This site asks a binder to pair with three long, positively charged side chains while covering the isoleucine, prolines and loop backbone around them. The target is the hypervirulence associated TUDOR domain-containing protein from Agaricomycetes, and the binder is an antibody Fv. All structures and binding outcomes here are predicted, not measured.

Target sequence: MEIMVEYKKGDHVEYRPIAKGSDNVSHSTGEITNVTEEGGQTKYTIRNDNTGKETTYQPPNIVGRT

Starting design: VH: QVQLQESGPGLVKPSQTLSLTCSFSGFSLSISGVSVGWIRQPSGKGLEWLAHIWGDDDKHYNPSLKSRLTISKDTSKNQVSLKITSVTAADTAVYFCAHSPNWSNALEYWGQGTLVTVSS VL: DIQMTQSTSSLSASVGDRVTITCRASQSIDIDLNWYQQKPGKAVKLLIYYASYLQSGVPSRFSGSGSGTDYTLTISSLQQEDFATYFCQQDRSVPFTFGQGTKLEIK

Co-folded model of the target and the binder:
């Protein structure tokens, strides 16, 4: 069975950041800068539009293309 | 392979400070996208999340115990410590440490747990 | 704090049964819901994360569903090794609270 990659480098996305603490976590936006495979799962590195910080997320964190 | 092992005193007297250590291997807690947390379970009861510490040294505590808890890490020894002050019988439980990789709060890897009994 | 309620604390079933365990959050947690399995003498095992994503190494008979406040864990054909206690946990807001657990026992 071939796994379909839903997003690619360059896609602009809305995503769910993780909640580290007691903060209410809103969705954020950013650009996918890298797509990697780790342990049979696709990972997406996203550069946040506001901060420029790149963080690597699992597929469920991505809400959709914007 | 990711492994975690808890160690603690086994028996602690009321009003003393409980100190726990999580020794781990297979990952580094100097990386900002990973964390180690502590969870406890009183005998025959449910799980209670206590605290976690991230690779960038962010720390968060269960508000119900916050004034009594201190979490810290020693990245050179691959260890995380938890202290609980002023213990009572209500603090008797099995204590687990667990690791969340990949910018996730899901507790993917758990230690076997260590029993701590608070008794006179 | 977000409270997680597992309405059934104990459930009896036979090998081969389809089993559903439910979990309700006191407020919306989007899809930030994990399921864990606990057996005596063994490390706790993550089964499901983000409500419906199967953790690596977990048999495909396990599945999760739900969003918002109502979640389910389903075992499509119960096996002998599945007799254990199952916990849901929200990881949207600290403290990352667990449900009180559902113990699955042999009928």

H: and L: mark the binder's heavy and light chains, and target residues have no prefix. Numbering is sequential along each chain.

## Variant 1

As a result of L:D32->W in CDR-L1, predicted affinity is neither gained nor lost. The aspartate has no stable contact, while the tryptophan lies against R16 and I18. The added packing brings no evident benefit, so the starting design stays.

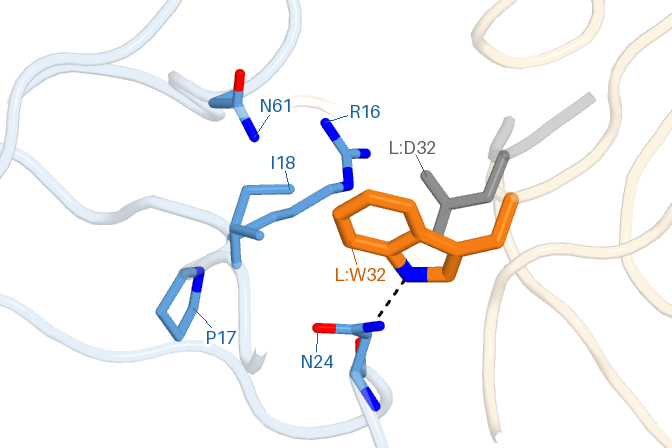
L:D32->W near R16, P17 and I18, with the old side chain gray, the new one orange and target residues blue. Each close-up shows one of several predicted models, with close polar atoms joined by dashes; only those that persist from model to model count as bonds in the text.

## Variant 2

The binder is changed by L:Y53->M in CDR-L2, and modelled binding is impaired. The tyrosine rests on P60, a favorable pairing of rings. The variant cannot be placed reliably on the target, so its contacts are unknown.

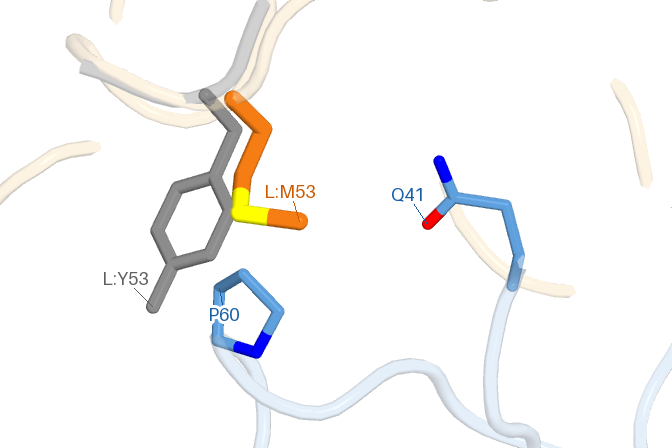
L:Y53->M with Q41 and P60.

## Variant 3

One would expect the variant with L:D30->Q and L:I31->V to bind more weakly than the start. Both CDR-L1 residues originally meet R16, through a salt bridge and packing respectively. No dependable pose emerges, and either the lost charge or the shorter side chain could be responsible.

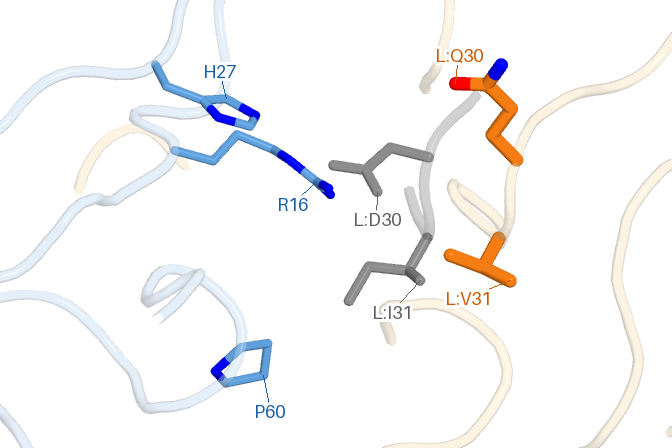
L:D30->Q and L:I31->V with R16, H27 and P60.

## Variant 4

Adding H:G33->E in CDR-H1 should make binding tighter. Where glycine makes no lasting contact, glutamate forms a salt bridge with K53, hydrogen bonds to T55 and touches I18. Neighboring H:S32 also engages K20 and K53. These gains apparently outweigh losses that include the H:D58 salt bridge to K20. The swap is carried forward.

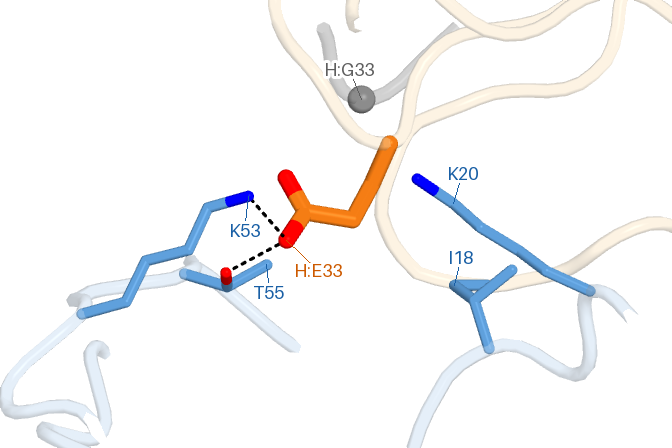
H:G33->E with I18, K20, K53 and T55.

## Variant 5

With L:Y53->M in place, now alongside H:E33, the binder is predicted to underperform the best design so far. Methionine touches P60 just as tyrosine does, so the contacts alone do not explain this. A flat ring may suit proline better than a flexible chain.

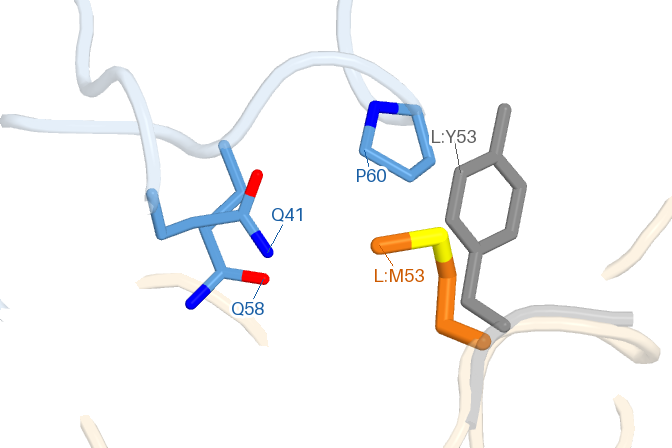
L:Y53->M with Q41, Q58 and P60.

## Variant 6

H:E33->W and the framework swap L:Y49->N are together predicted to leave binding about unchanged. Tryptophan gives up K53 and T55, instead bonding to the I18 backbone and lying against I18 and K20. Asparagine preserves the hydrogen bond to Q58. The pose shifts and H:D58 regains its salt bridge to K20, perhaps compensating. Neither swap is kept.

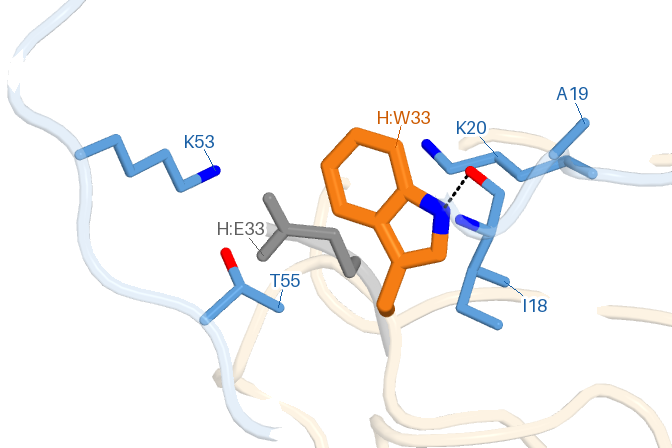
H:E33->W with I18, K20, K53 and T55.

## Variant 7

As a result of H:S104->G in CDR-H3 and L:R92->S in CDR-L3, much predicted affinity is lost. Position H:104 only grazes I18 with either residue. At L:92, a hydrogen bond to the V25 backbone gives way to glancing contacts. Shorter reach could be the cause, as could a loop loosened by glycine.

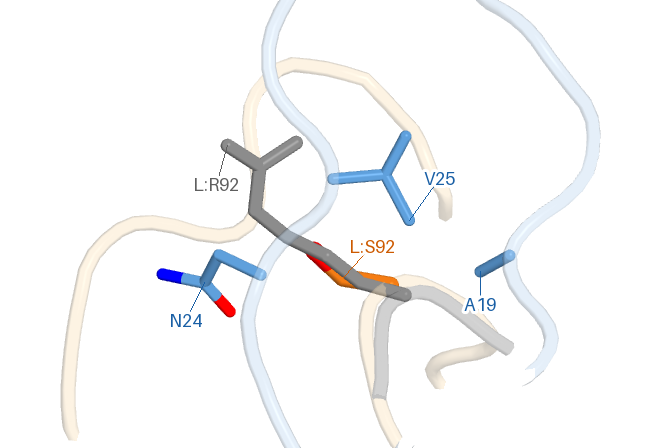
L:R92->S with A19, N24 and V25.

## Variant 8

CDR-H3 is changed by H:W103->G and H:S104->E, and modelled binding is severely impaired. The tryptophan covers Y57 and Q58 while its backbone bonds to N61. The variant has no trustworthy pose. Losing the large ring is a plausible cause, but so is putting a charge near hydrophobic I18.

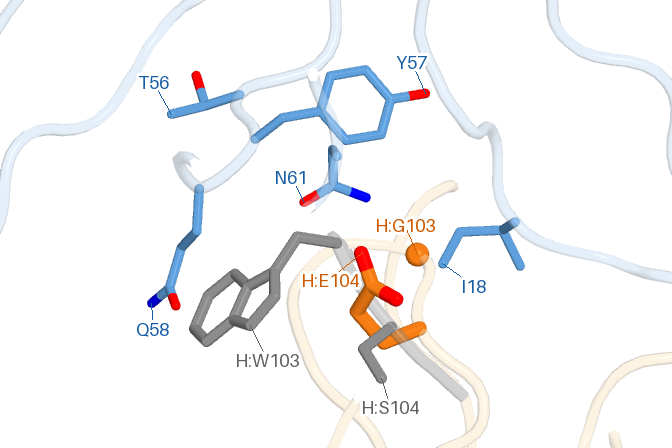
H:W103->G and H:S104->E laid onto the earlier pose, with I18, Y57, Q58 and N61.

## Variant 9

One would expect the H:N102->Q variant to bind more tightly than the best design so far. In CDR-H3, asparagine leans on T55, whereas glutamine packs against T56 and hydrogen bonds to its backbone. The extra methylene probably helps the amide reach this strand. The swap is kept.

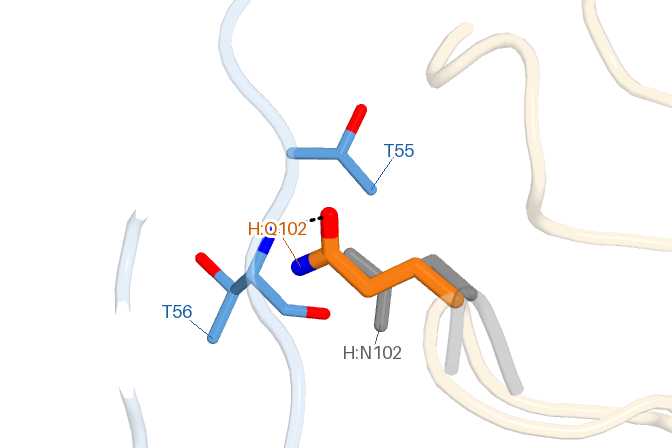
H:N102->Q with T55 and T56.

## Variant 10

Adding H:N105->W in CDR-H3 should make binding far weaker. Both residues touch I18 and bond to the A19 backbone, but elsewhere K20 loses its bonds to H:S32 and H:D56. The bulky ring may disturb the fit around this target loop.

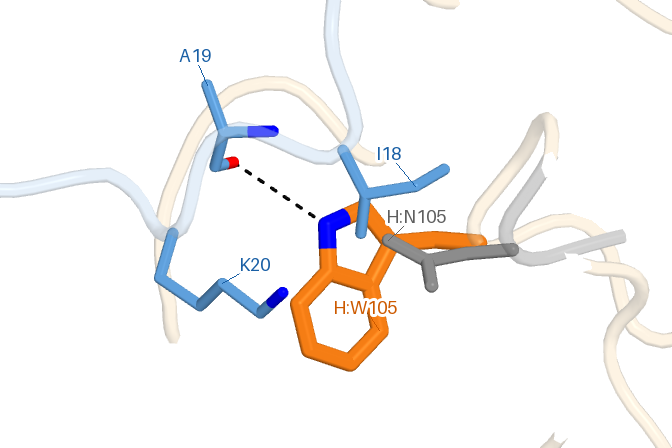
H:N105->W with I18, A19 and K20.

## Variant 11

With H:S32->D and L:D32->W in place, the binder is predicted to outperform the best design so far. In CDR-H1, aspartate turns a hydrogen bond with K53 into a salt bridge, while the light-chain tryptophan covers R16 and P17. Tryptophan alone is neutral in variant 1, but that background differs, so the credit cannot be assigned. Both swaps are carried forward.

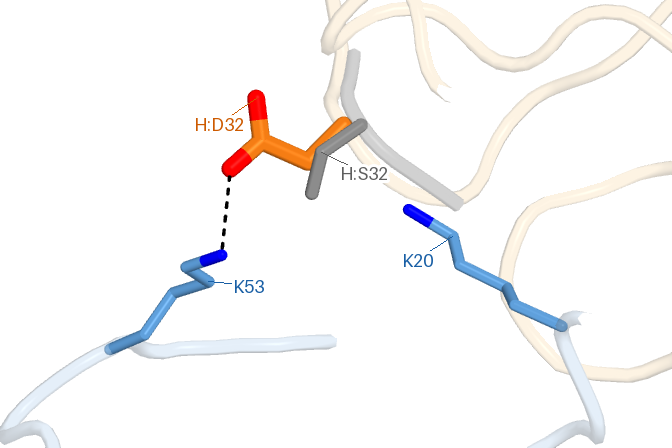
H:S32->D with K20 and K53.

## Variant 12

Against the best design so far, H:W54->R in CDR-H2 is predicted to give a poorer binder. Arginine still lies along K20 and adds hydrogen bonds to the I18 and A19 backbone. However, it brings positive charge close to K53, and the H:D56 salt bridge to K20 disappears. The electrostatic cost probably exceeds the gain.

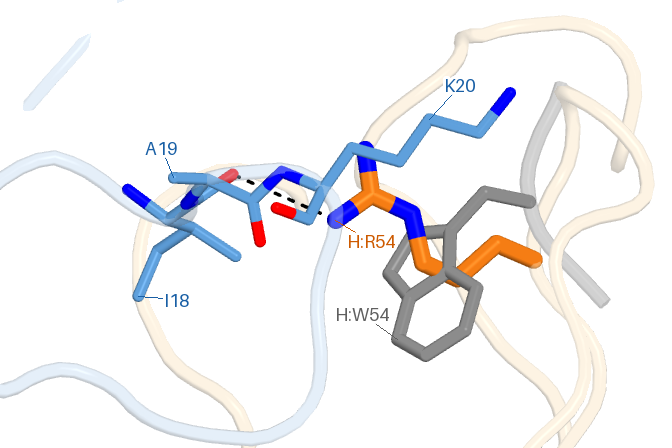
H:W54->R with I18, A19 and K20.

## Variant 13

As a result of H:Q102->N, predicted affinity falls sharply. Asparagine retains the hydrogen bond to the T56 backbone here, but the packing against T55 and T56 goes, and H:W103 also leaves T56. Read with variant 9, this suggests that glutamine's advantage involves close packing beyond the hydrogen bond.

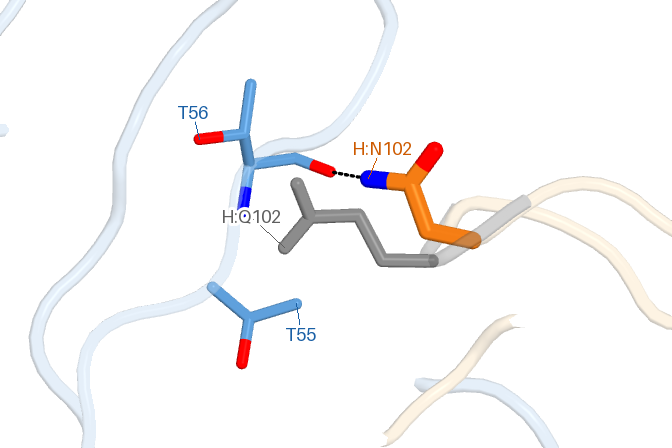
H:Q102->N with T55 and T56.

## Variant 14

The binder is changed by H:H60->G in CDR-H2 and L:Y50->F in CDR-L2, and modelled binding is enhanced. Glycine gives up histidine's hold on K20 and only brushes G21, while H:W54 and H:D58 gain contacts with G21, possibly using the freed space. Phenylalanine drops the hydrogen bond to N61 but still covers Q58, P60 and N61. Either swap could drive the gain, and both are kept.

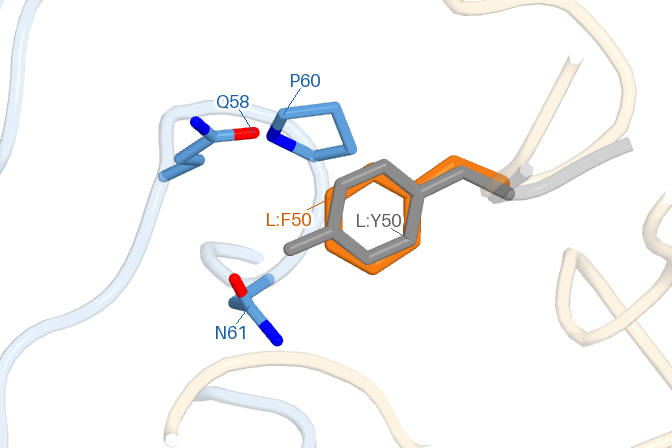
L:Y50->F with Q58, P60 and N61.

## Variant 15

One would expect the H:D32->Y variant to bind about as tightly as the best design so far. The K53 salt bridge and the backbone hydrogen bond to K20 vanish, and tyrosine finds no regular partner. H:E33 may be enough to satisfy K53. Aspartate stays.

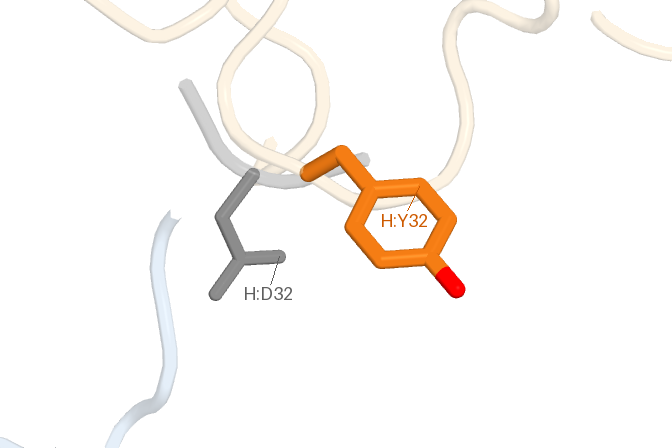
H:D32->Y, with the old binder laid onto the new pose and no target residue close enough to draw.

## Variant 16

Adding L:D30->N should make binding much weaker. Aspartate packs and forms a salt bridge with R16, whereas the similarly sized but neutral asparagine only skims R16 and H27. This points to the charge, although H:D58 also loses contacts with G21 and S22.

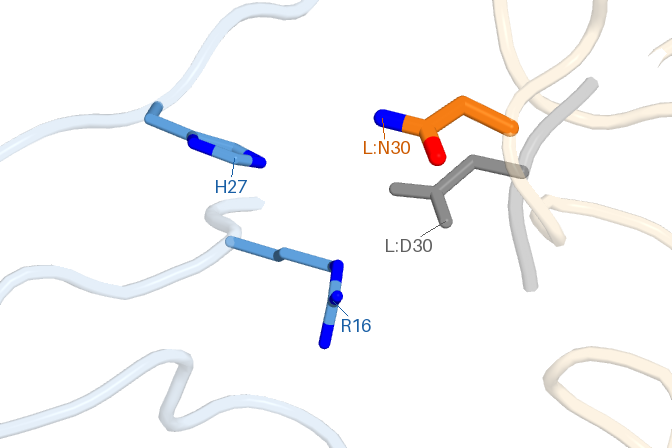
L:D30->N with R16 and H27.

## Variant 17

With H:E33->G in place, the binder is predicted to roughly match the best design so far. Glycine loses the bonds to K53 and T55 and scarcely reaches I18 and K20. Unlike in variant 4, an acid now sits next door: H:D32 gains a salt bridge to K20 and may compensate. Glutamate stays.

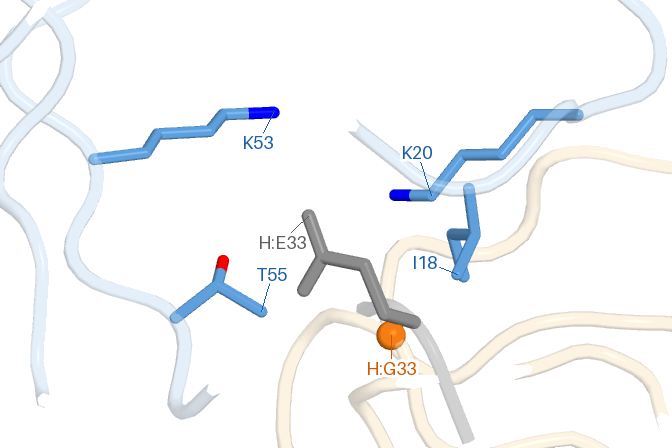
H:E33->G with I18, K20, K53 and T55.

## What the target wants

The best design overall is variant 14, predicted to bind far better than the start. It carries H:S32->D, H:G33->E, H:H60->G, H:N102->Q, L:D32->W and L:Y50->F, and its interface is modelled with confidence.

Final design: VH: QVQLQESGPGLVKPSQTLSLTCSFSGFSLSIDEVSVGWIRQPSGKGLEWLAHIWGDDDKGYNPSLKSRLTISKDTSKNQVSLKITSVTAADTAVYFCAHSPQWSNALEYWGQGTLVTVSS VL: DIQMTQSTSSLSASVGDRVTITCRASQSIDIWLNWYQQKPGKAVKLLIYFASYLQSGVPSRFSGSGSGTDYTLTISSLQQEDFATYFCQQDRSVPFTFGQGTKLEIK

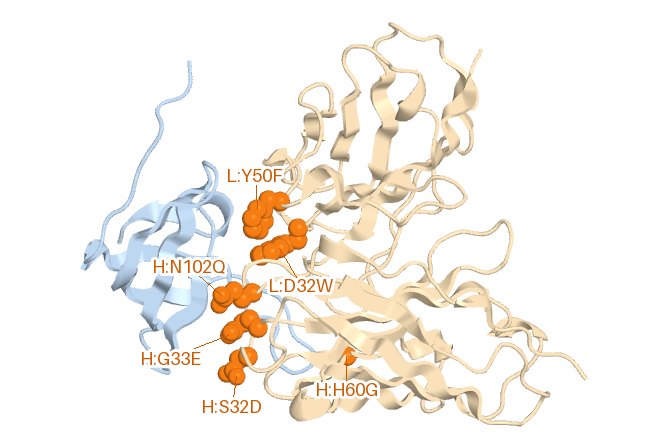
The final complex, with the target pale blue, the binder pale orange and side chains that differ from the start as orange spheres.

The predictions favor acids facing the target's basic residues: L:D30 at R16, H:D56 at K20, and H:D32 or H:E33 at K53. Either of the last two appears replaceable while the other remains.

Around these charges, they favor glutamine at H:102 against T56 and aromatic rings for packing: H:W54 on K20, L:Y53 and L:F50 on P60, and probably H:W103 on Y57 and Q58. The hydroxyl at L:50 and the histidine at H:60 can be dropped together.

They argue against neutralizing L:D30, placing positive charge near K53, shortening H:Q102, putting methionine at L:53 or crowding H:105 with tryptophan. H:W103, H:S104 and L:R92 are best retained, though the evidence for them comes only from paired swaps.